The nanobody covered a surface of the Betaproteobacteria DUF4258 domain-containing protein formed largely by strands, with hydrophobic side chains on the strands and charged ones in the adjoining loops and helices. All structures and outcomes described here were computed, and none was measured experimentally.

Target sequence: MGMPNQPLPFKLNDVNLLRLIREAAADTARVFITKHAKQRMRERKITPTQVHDCLRRGNVSEPAHATAKGDWQCSITWRNAGDEITVVTVLMRDENGDWVVVVTVF

Starting nanobody, numbered sequentially along the chain: QVQLVESGGGLVQAGGSLRLSCAASGRISSRMDNGWFRQAQGKEREFVATIRRSDGSTYYTNSVKGRFTISRDDATNTVYLQMNSLKPEDTAIYYCAADIFSRGEFDTDEDDYDYWGQGTQVTVSS

Predicted complex (target, then binder):
């Protein structure tokens, strides 16, 4: 267990944010998909497997920025076999580590 | 996942008070915004109150302002609704709700909330 309740850095660039997202998303139990994102997945016929693959293999398509709550957000896009999906992702940190929240997809 | 369990409902006379509790458990539940909704028989579920995790700010539906107070105890991960000066029209099933991500506005629409409790009945008699 790392130092408890350490806040995310004041500025987190795309490379470091993506690395942290990929590290957390290696464990599906650390990925939360919001009700809104689930609805968007149904509308766009995007599977949970595609979302998880995007988090693990995609690249930043909308730059890292801090949210009003002090978390970090970016968009990650992944292209595979003619399909392209973009996942809007927030990285949250607590005393138990990093968590990935999928806010929406398109 | 996140689990929400309400308690504290019951029967109370008009003018009385009741405090509802919502124990939140599960990973990341301490990072969520919380709300209370209610549903009277034959009506749609309606917003009552919300509390923002980031700064503790609160927002209430007009019919409960000055009578109800939402609060949160971060140490126990528990949300409260103190209901004073109760009226028969406050009779409803009260639901605790949690929202993983908000856009900076108060979340007053039930579709903004990701997790829900099973509800607790509040009955206010004349």
């Amino acid at each position: 267990m790392g130092m408890p309740n350490q806040p995310l850095p004041f500025k987190l660039n795309d490379v470091n944010l993506l690395r942290l997202i990929r590290e957390a998303a290696a464990d599906t139990a650390r990925v939360f998909i919001t009700k809104h994102a689930k609805q968007r997945m149904r509308e766009r016929k995007i599977t949970p497997t595609q979302v998880h693959d995007c988090l693990r293999r995609g690249n930043v398509s909308e730059p890292a920025h801090a949210t009003a709550k002090g978390d970090w957000q970016c968009s990650i896009t992944w292209r595979n076999a003619g399909d392209e999906i973009t996942v809007v992702t927030v990285l949250m940190r607590d005393e138990n580590g990093d968590w990935v929240v999928v806010v929406t997809v398109f | 996942q996140v689990q929400l369990v309400e308690s504290g409902g019951g029967l109370v006379q008009a003018g009385g008070s009741l405090r509802l509790s919502c124990a939140a458990s599960g990973r990341i539940s301490s990072r969520m915004d919380n709300g209370w909704f209610r549903q009277a028989q034959g009506k749609e579920r309606e917003f009552v109150a919300t509390i923002r995790r980031s700064d503790g700010s609160t927002y209430y539906t007009n019919s409960v302002k000055g009578r109800f107070t939402i609060s949160r105890d971060d140490a126990t991960n528990t949300v409260y609704l103190q209901m004073n000066s109760l009226k028969p029209e406050d009779t409803a099933i009260y639901y605790c709700a949690a929202d993983i991500f908000s856009r900076g506005e108060f979340d007053t629409d039930e579709d903004d909330y990701d997790y829900w409790g099973q509800g607790t009945q509040v009955t206010v008699s004349s």

Initially, Ile28 in CDR1 rested against target Met92 and Trp99, while Ile100 and Phe101 in CDR3 covered target Phe32, Val90, Val101 and Val103. Binder Arg31, Asp33 and Asp111 formed salt bridges with target Asp71, Lys69 and Lys35, respectively. Each mutant was built from and compared with the best design so far, called the reference, and only improvements were carried forward.

The first mutant, with asparagine in place of Met32, serine in place of Arg52, leucine in place of Ile100 and tyrosine in place of Phe101, showed no clear predicted gain or loss. Tyr101 added a hydrogen bond to target Thr67, while Leu100 kept target Phe32 but exchanged Val101 for Thr34. The other two positions made little or no contact. The replacements may have been neutral or may have offset one another.

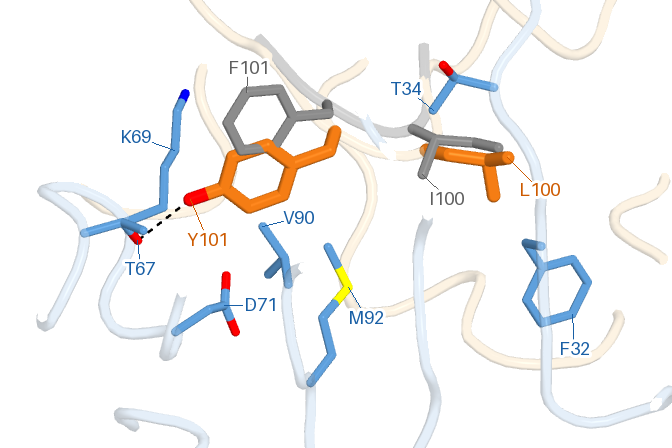
Tyrosine in place of Phe101 and leucine in place of Ile100, with old side chains gray, new ones orange and target residues, including Phe32 and Thr67, blue. Dashes in these pictures mark polar contacts in a single prediction; a bond that most other predictions lack is treated as absent in the text.

Phenylalanine in place of Arg31, tyrosine in place of both Asp33 and Glu110, and lysine in place of Asp111 together decreased predicted affinity. The complex could not be modelled reliably. The side chains that had paired with target Asp71, Lys69 and Lys35 were gone, suggesting a loss of charge complementarity, although no single replacement could be blamed.

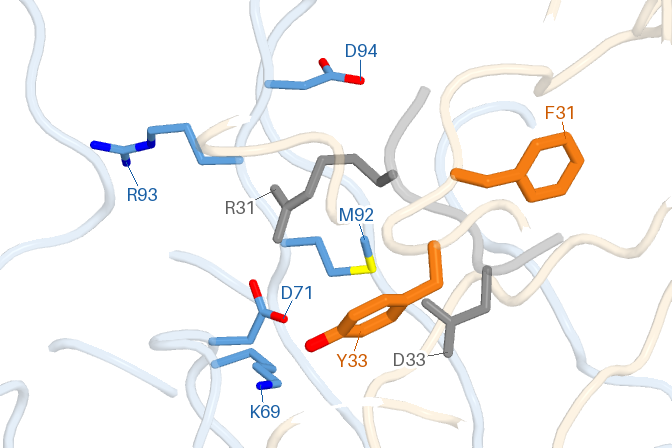
Phenylalanine in place of Arg31 and tyrosine in place of Asp33, with target Lys69, Asp71 and Arg93.

With glutamate in place of Ile28, the binder was expected to bind less tightly. Isoleucine had lain against target Met92 and Trp99, and the mutant's position on the target was uncertain. Burying a carboxylate against these nonpolar side chains was probably costly.

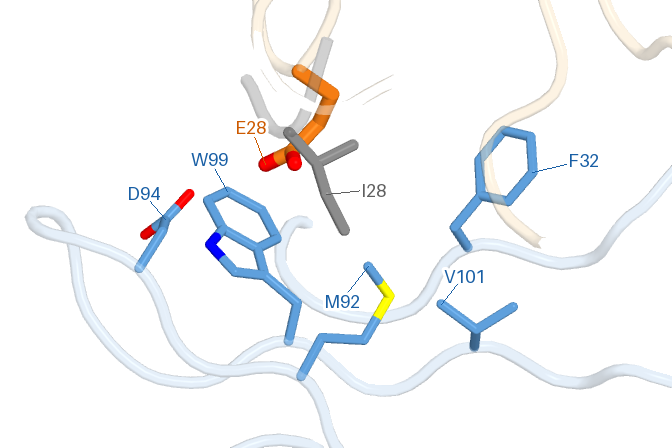
Glutamate in place of Ile28, with target Met92 and Trp99.

Once threonine stood in place of Ser30 and tyrosine in place of Met32, Phe101 and Arg103, predicted affinity was higher, and this mutant became the reference. Thr30 hydrogen-bonded to target Asp94 and Glu95, and Tyr103 to target Gln73, where neither predecessor had made a stable contact. Tyr101 packed against target Val90 and Met92 and hydrogen-bonded to Thr67 and Asp71, as a phenylalanine ring could not. Binder Tyr32, like the methionine, had no regular partner, and binder Asp33 lost its salt bridge. The new hydrogen bonds plausibly helped, but their contributions were not separated.

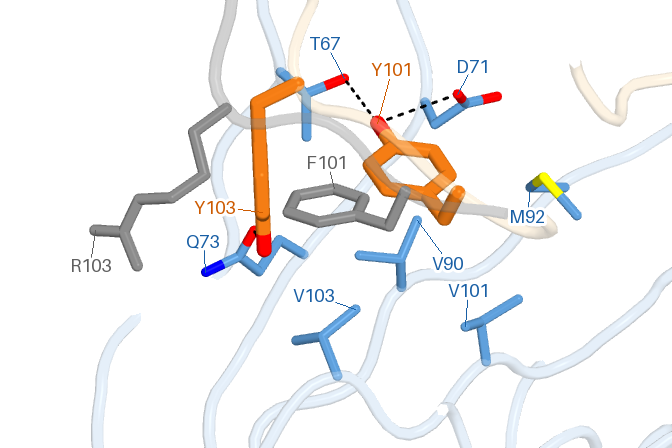
Tyrosine in place of Phe101 and Arg103, with target Thr67, Asp71, Gln73 and Val90.

The mutant with threonine in place of Asp114 was dropped, with far worse predicted binding. Aspartate had contacted target Thr34 and hydrogen-bonded to the backbone of Lys35. No dependable model of the new complex emerged, but a neutral, branched side chain may have been unable to reproduce that bond.

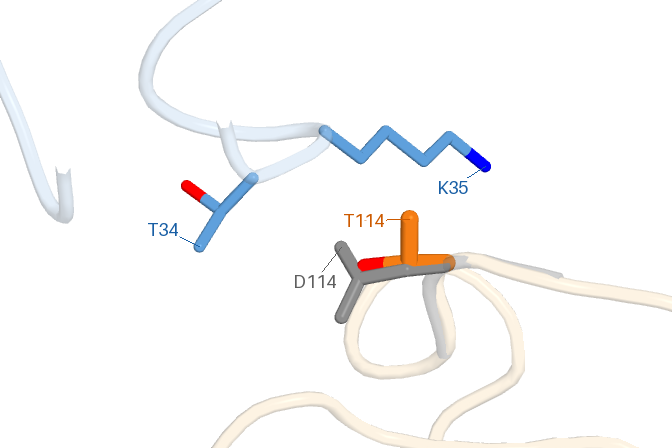
Threonine in place of Asp114, laid onto the reference pose, with target Thr34 and Lys35.

Tyrosine in place of Arg27, arginine in place of Gly104, asparagine in place of Asp111 and glutamate in place of Asp114 sharply decreased modelled affinity. The binding arrangement was unresolved. The replacements removed the charges that had paired with target Asp27 and Lys35 and lengthened the side chain at 114, any of which could have mattered. Binder Gly104 had made no lasting contact.

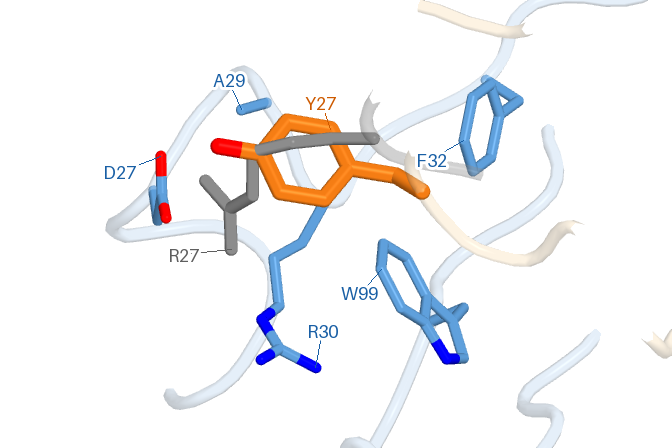
Tyrosine in place of Arg27, with target Asp27, Ala29 and Arg30.

With leucine in place of Tyr115, the binder was predicted to bind more tightly and became the reference. Tyrosine had only grazed target Phe32, whereas leucine packed against it, as binder Asp114 now did too. The smaller aliphatic side chain apparently fitted the ring better, outweighing the contacts lost by binder Arg27 and Ile28.

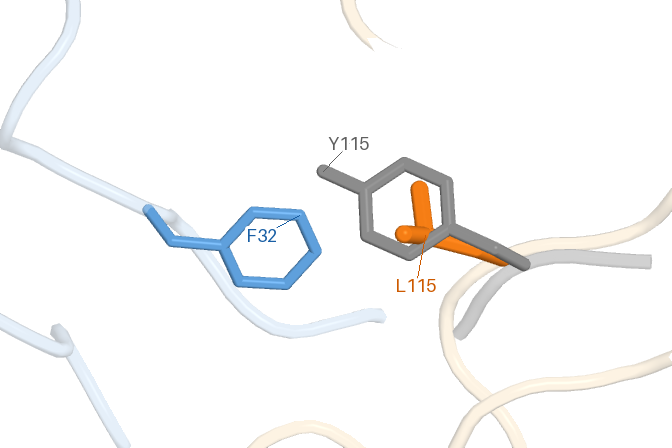
Leucine in place of Tyr115, with target Phe32.

Once leucine was in place of Asp99, computed affinity was much higher, and the replacement was carried forward. Neither residue touched the target consistently. Elsewhere, binder Arg27 regained target Ala29, binder Tyr103 reached target Thr67, and binder Asp111 lost its salt bridge. These shifts did not explain so large a gain, which may have arisen from the conformation of CDR3.

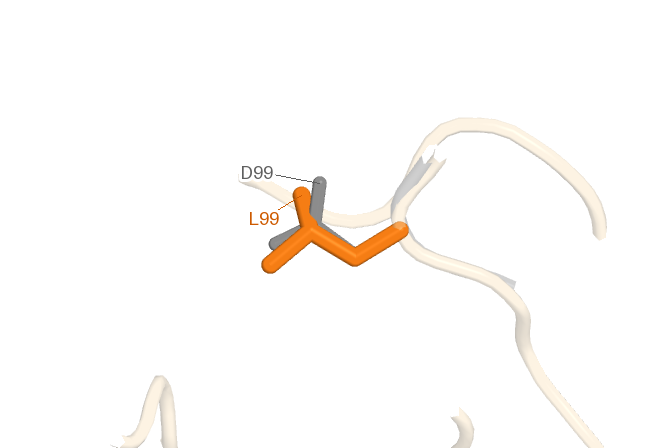
Leucine in place of Asp99, with no target residue near enough to be drawn.

The mutant restoring tyrosine in place of Leu115 was predicted to bind worse and was discarded. Contact with target Phe32 became marginal at position 115 and disappeared at Asp114, although binder Ile28 regained it. This reversal supported the value of leucine in a second background.

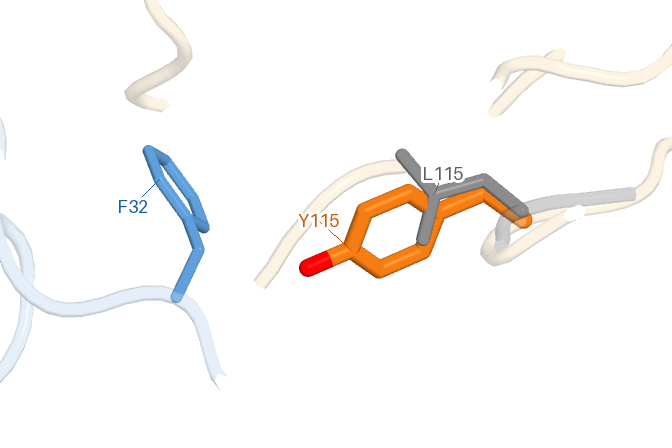
Tyrosine in place of Leu115, with target Phe32.

Glutamate in place of Asp114, now on its own, greatly decreased predicted affinity. Glutamate kept the hydrogen bond to the target Lys35 backbone and the packing on Phe32 and Thr34. However, binder Leu115, Tyr103 and Arg27 lost target Phe32, Thr67 and Ala29, respectively. The extra methylene may have shifted the binder, at a cost that new hydrogen bonds from its Ser29 and Tyr113 did not repay.

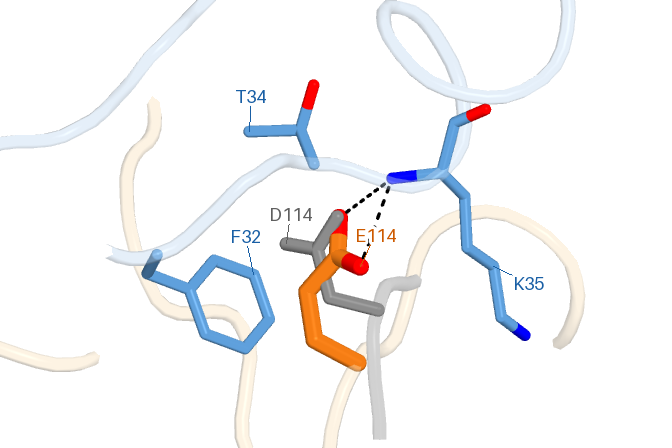
Glutamate in place of Asp114, with target Phe32, Thr34 and Lys35.

With asparagine in place of Ser29, the binder was expected to bind about as tightly as the reference. Asparagine retained target Trp99 and also reached Met92, but binder Tyr103 lost its packing against target Gln73. Serine was kept.

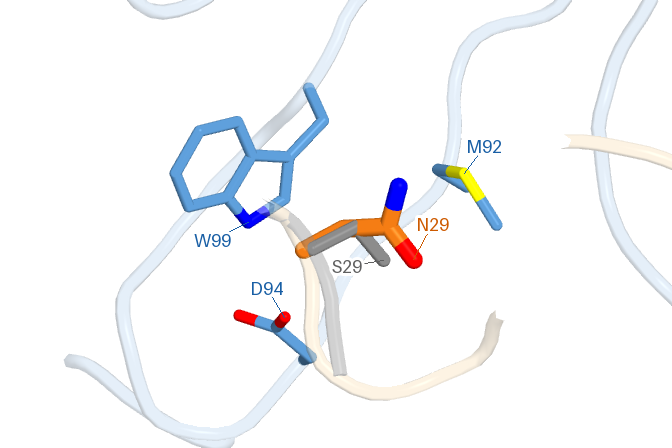
Asparagine in place of Ser29, with target Met92 and Trp99.

Once tyrosine was in place of Thr30, modelled affinity was lower. The backbone hydrogen bond to target Asp94 survived, but the side-chain bonds to Asp94 and Glu95 did not. Tyrosine presumably held its hydroxyl too far out to serve this acidic loop.

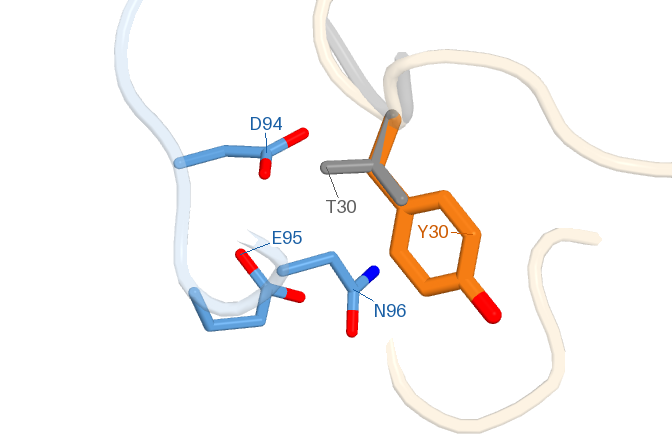
Tyrosine in place of Thr30, with target Asp94, Glu95 and Asn96.

The mutant with glycine in place of Thr30 was also dropped for weaker predicted binding. It too kept only the backbone bond to target Asp94 at this position. Because a large side chain and none at all lost the same contacts, the placement of threonine's hydroxyl seemed a better explanation than crowding.

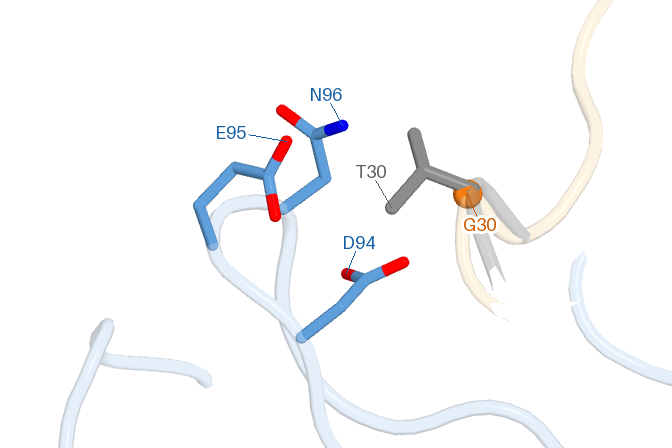
Glycine in place of Thr30, with target Asp94, Glu95 and Asn96.

Alanine in place of Ser29, valine in place of Thr30, leucine in place of Tyr113 and glutamate in place of Asp114 strongly decreased computed affinity. No trustworthy complex was obtained. Glutamate at 114 had already been very damaging alone, and valine lacked threonine's hydroxyl, but the share of each replacement remained unknown.

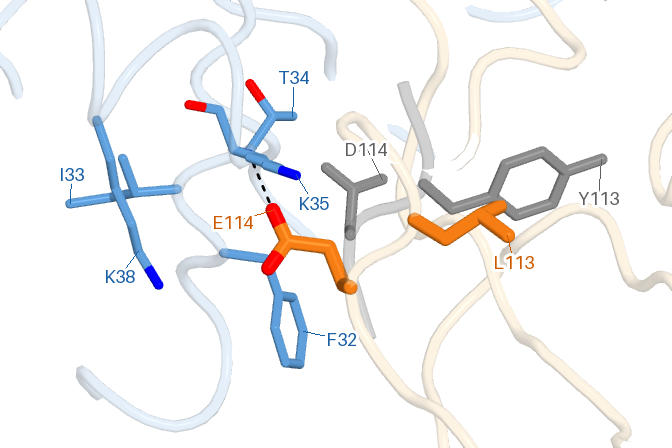
Glutamate in place of Asp114 and leucine in place of Tyr113, with target Phe32, Thr34 and Lys35.

With leucine in place of Ile28, isoleucine in place of Tyr101, serine in place of Asp111 and tryptophan in place of Asp114, the binder was predicted to bind far less tightly. It could not be placed with confidence. Isoleucine had no hydroxyl for target Thr67 and Asp71, and tryptophan put a bulky ring where aspartate had met the target Lys35 backbone, so either could have contributed.

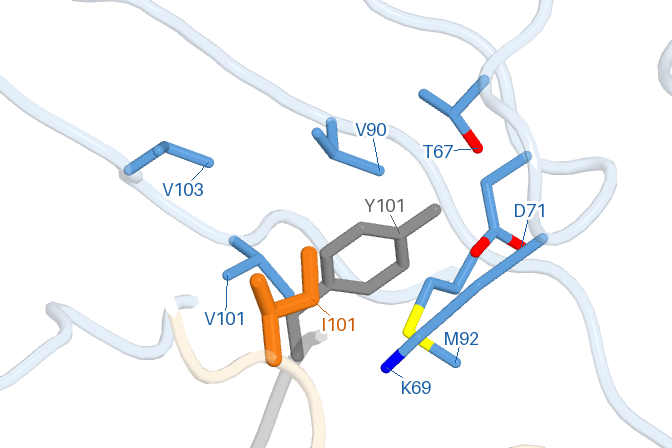
Isoleucine in place of Tyr101, with target Thr67, Asp71, Val90 and Met92.

Once lysine was in place of Ser29, predicted affinity was much lower. Serine had sat against target Trp99, whereas lysine found no steady partner. Binder Thr30 also lost its bond to target Glu95, although binder Asp33 recovered its salt bridge. Since asparagine had been tolerated, lysine's length or charge was the likely problem.

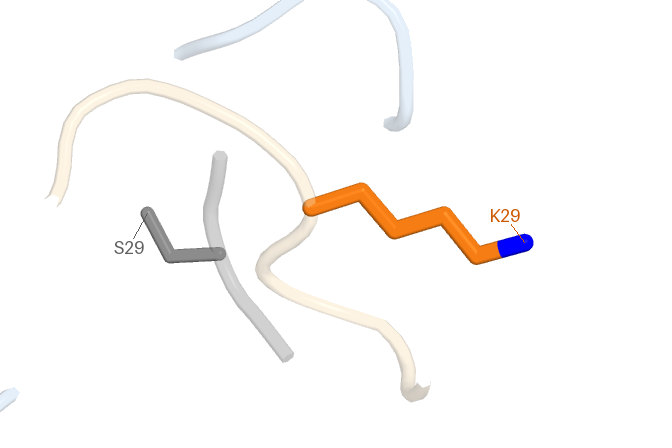
Lysine in place of Ser29, with the old binder laid onto the new pose and no target residue near enough to be drawn.

The mutant with glutamate in place of Asp111 brought no clear predicted gain or loss and was not retained. A salt bridge to target Lys35 replaced a backbone hydrogen bond to the same residue, apparently an even exchange.

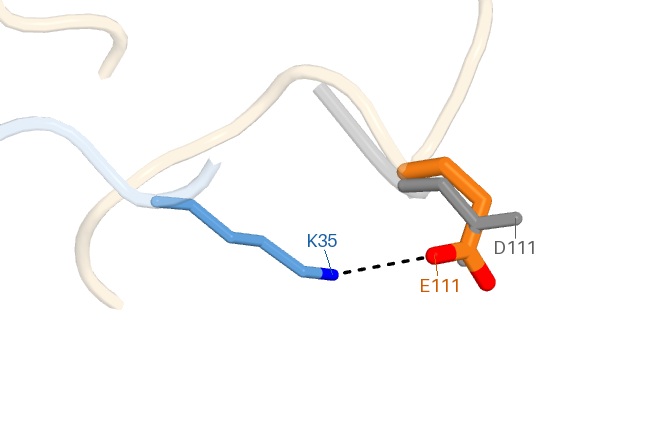
Glutamate in place of Asp111, with target Lys35.

The best design overall was the reference established by leucine in place of Asp99. It differed from the start by Thr30, Tyr32, Leu99, Tyr101, Tyr103 and Leu115, was predicted to bind far better, and had a confidently modelled interface.

Final sequence: QVQLVESGGGLVQAGGSLRLSCAASGRISTRYDNGWFRQAQGKEREFVATIRRSDGSTYYTNSVKGRFTISRDDATNTVYLQMNSLKPEDTAIYYCAALIYSYGEFDTDEDDYDLWGQGTQVTVSS

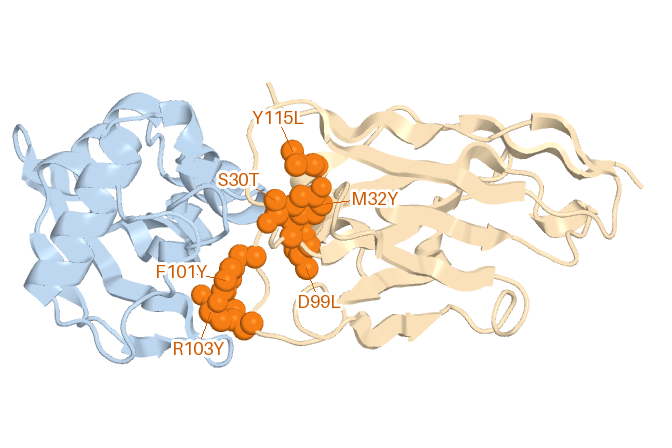
The final complex, with the target pale blue, the binder pale orange and side chains that differ from the start as orange spheres.

The predictions favored a binder that covered the target's hydrophobic strands and hydrogen-bonded to the polar groups around them. In CDR3, this meant aliphatic Ile100 and Leu115 on target Phe32, and a short carboxylate, Asp114, at the target Lys35 backbone. Tyrosines at 101 and 103 combined packing with hydrogen bonds to target Thr67, Asp71 and Gln73, although neither was tested alone. Leucine was strongly preferred to aspartate at binder position 99 despite lacking steady contact, and either acidic residue served at 111. In CDR1, the favored design had a compact residue at 29 against target Trp99, threonine at 30 for the acidic loop, and arginines at 27 and 31 opposite target aspartates.

The predictions disfavored glutamate at binder position 28, lysine at 29, tyrosine or glycine at 30, tyrosine at 115, and combinations that stripped away salt bridges. Every mutant that replaced binder Asp114, even with glutamate, was predicted to bind far worse.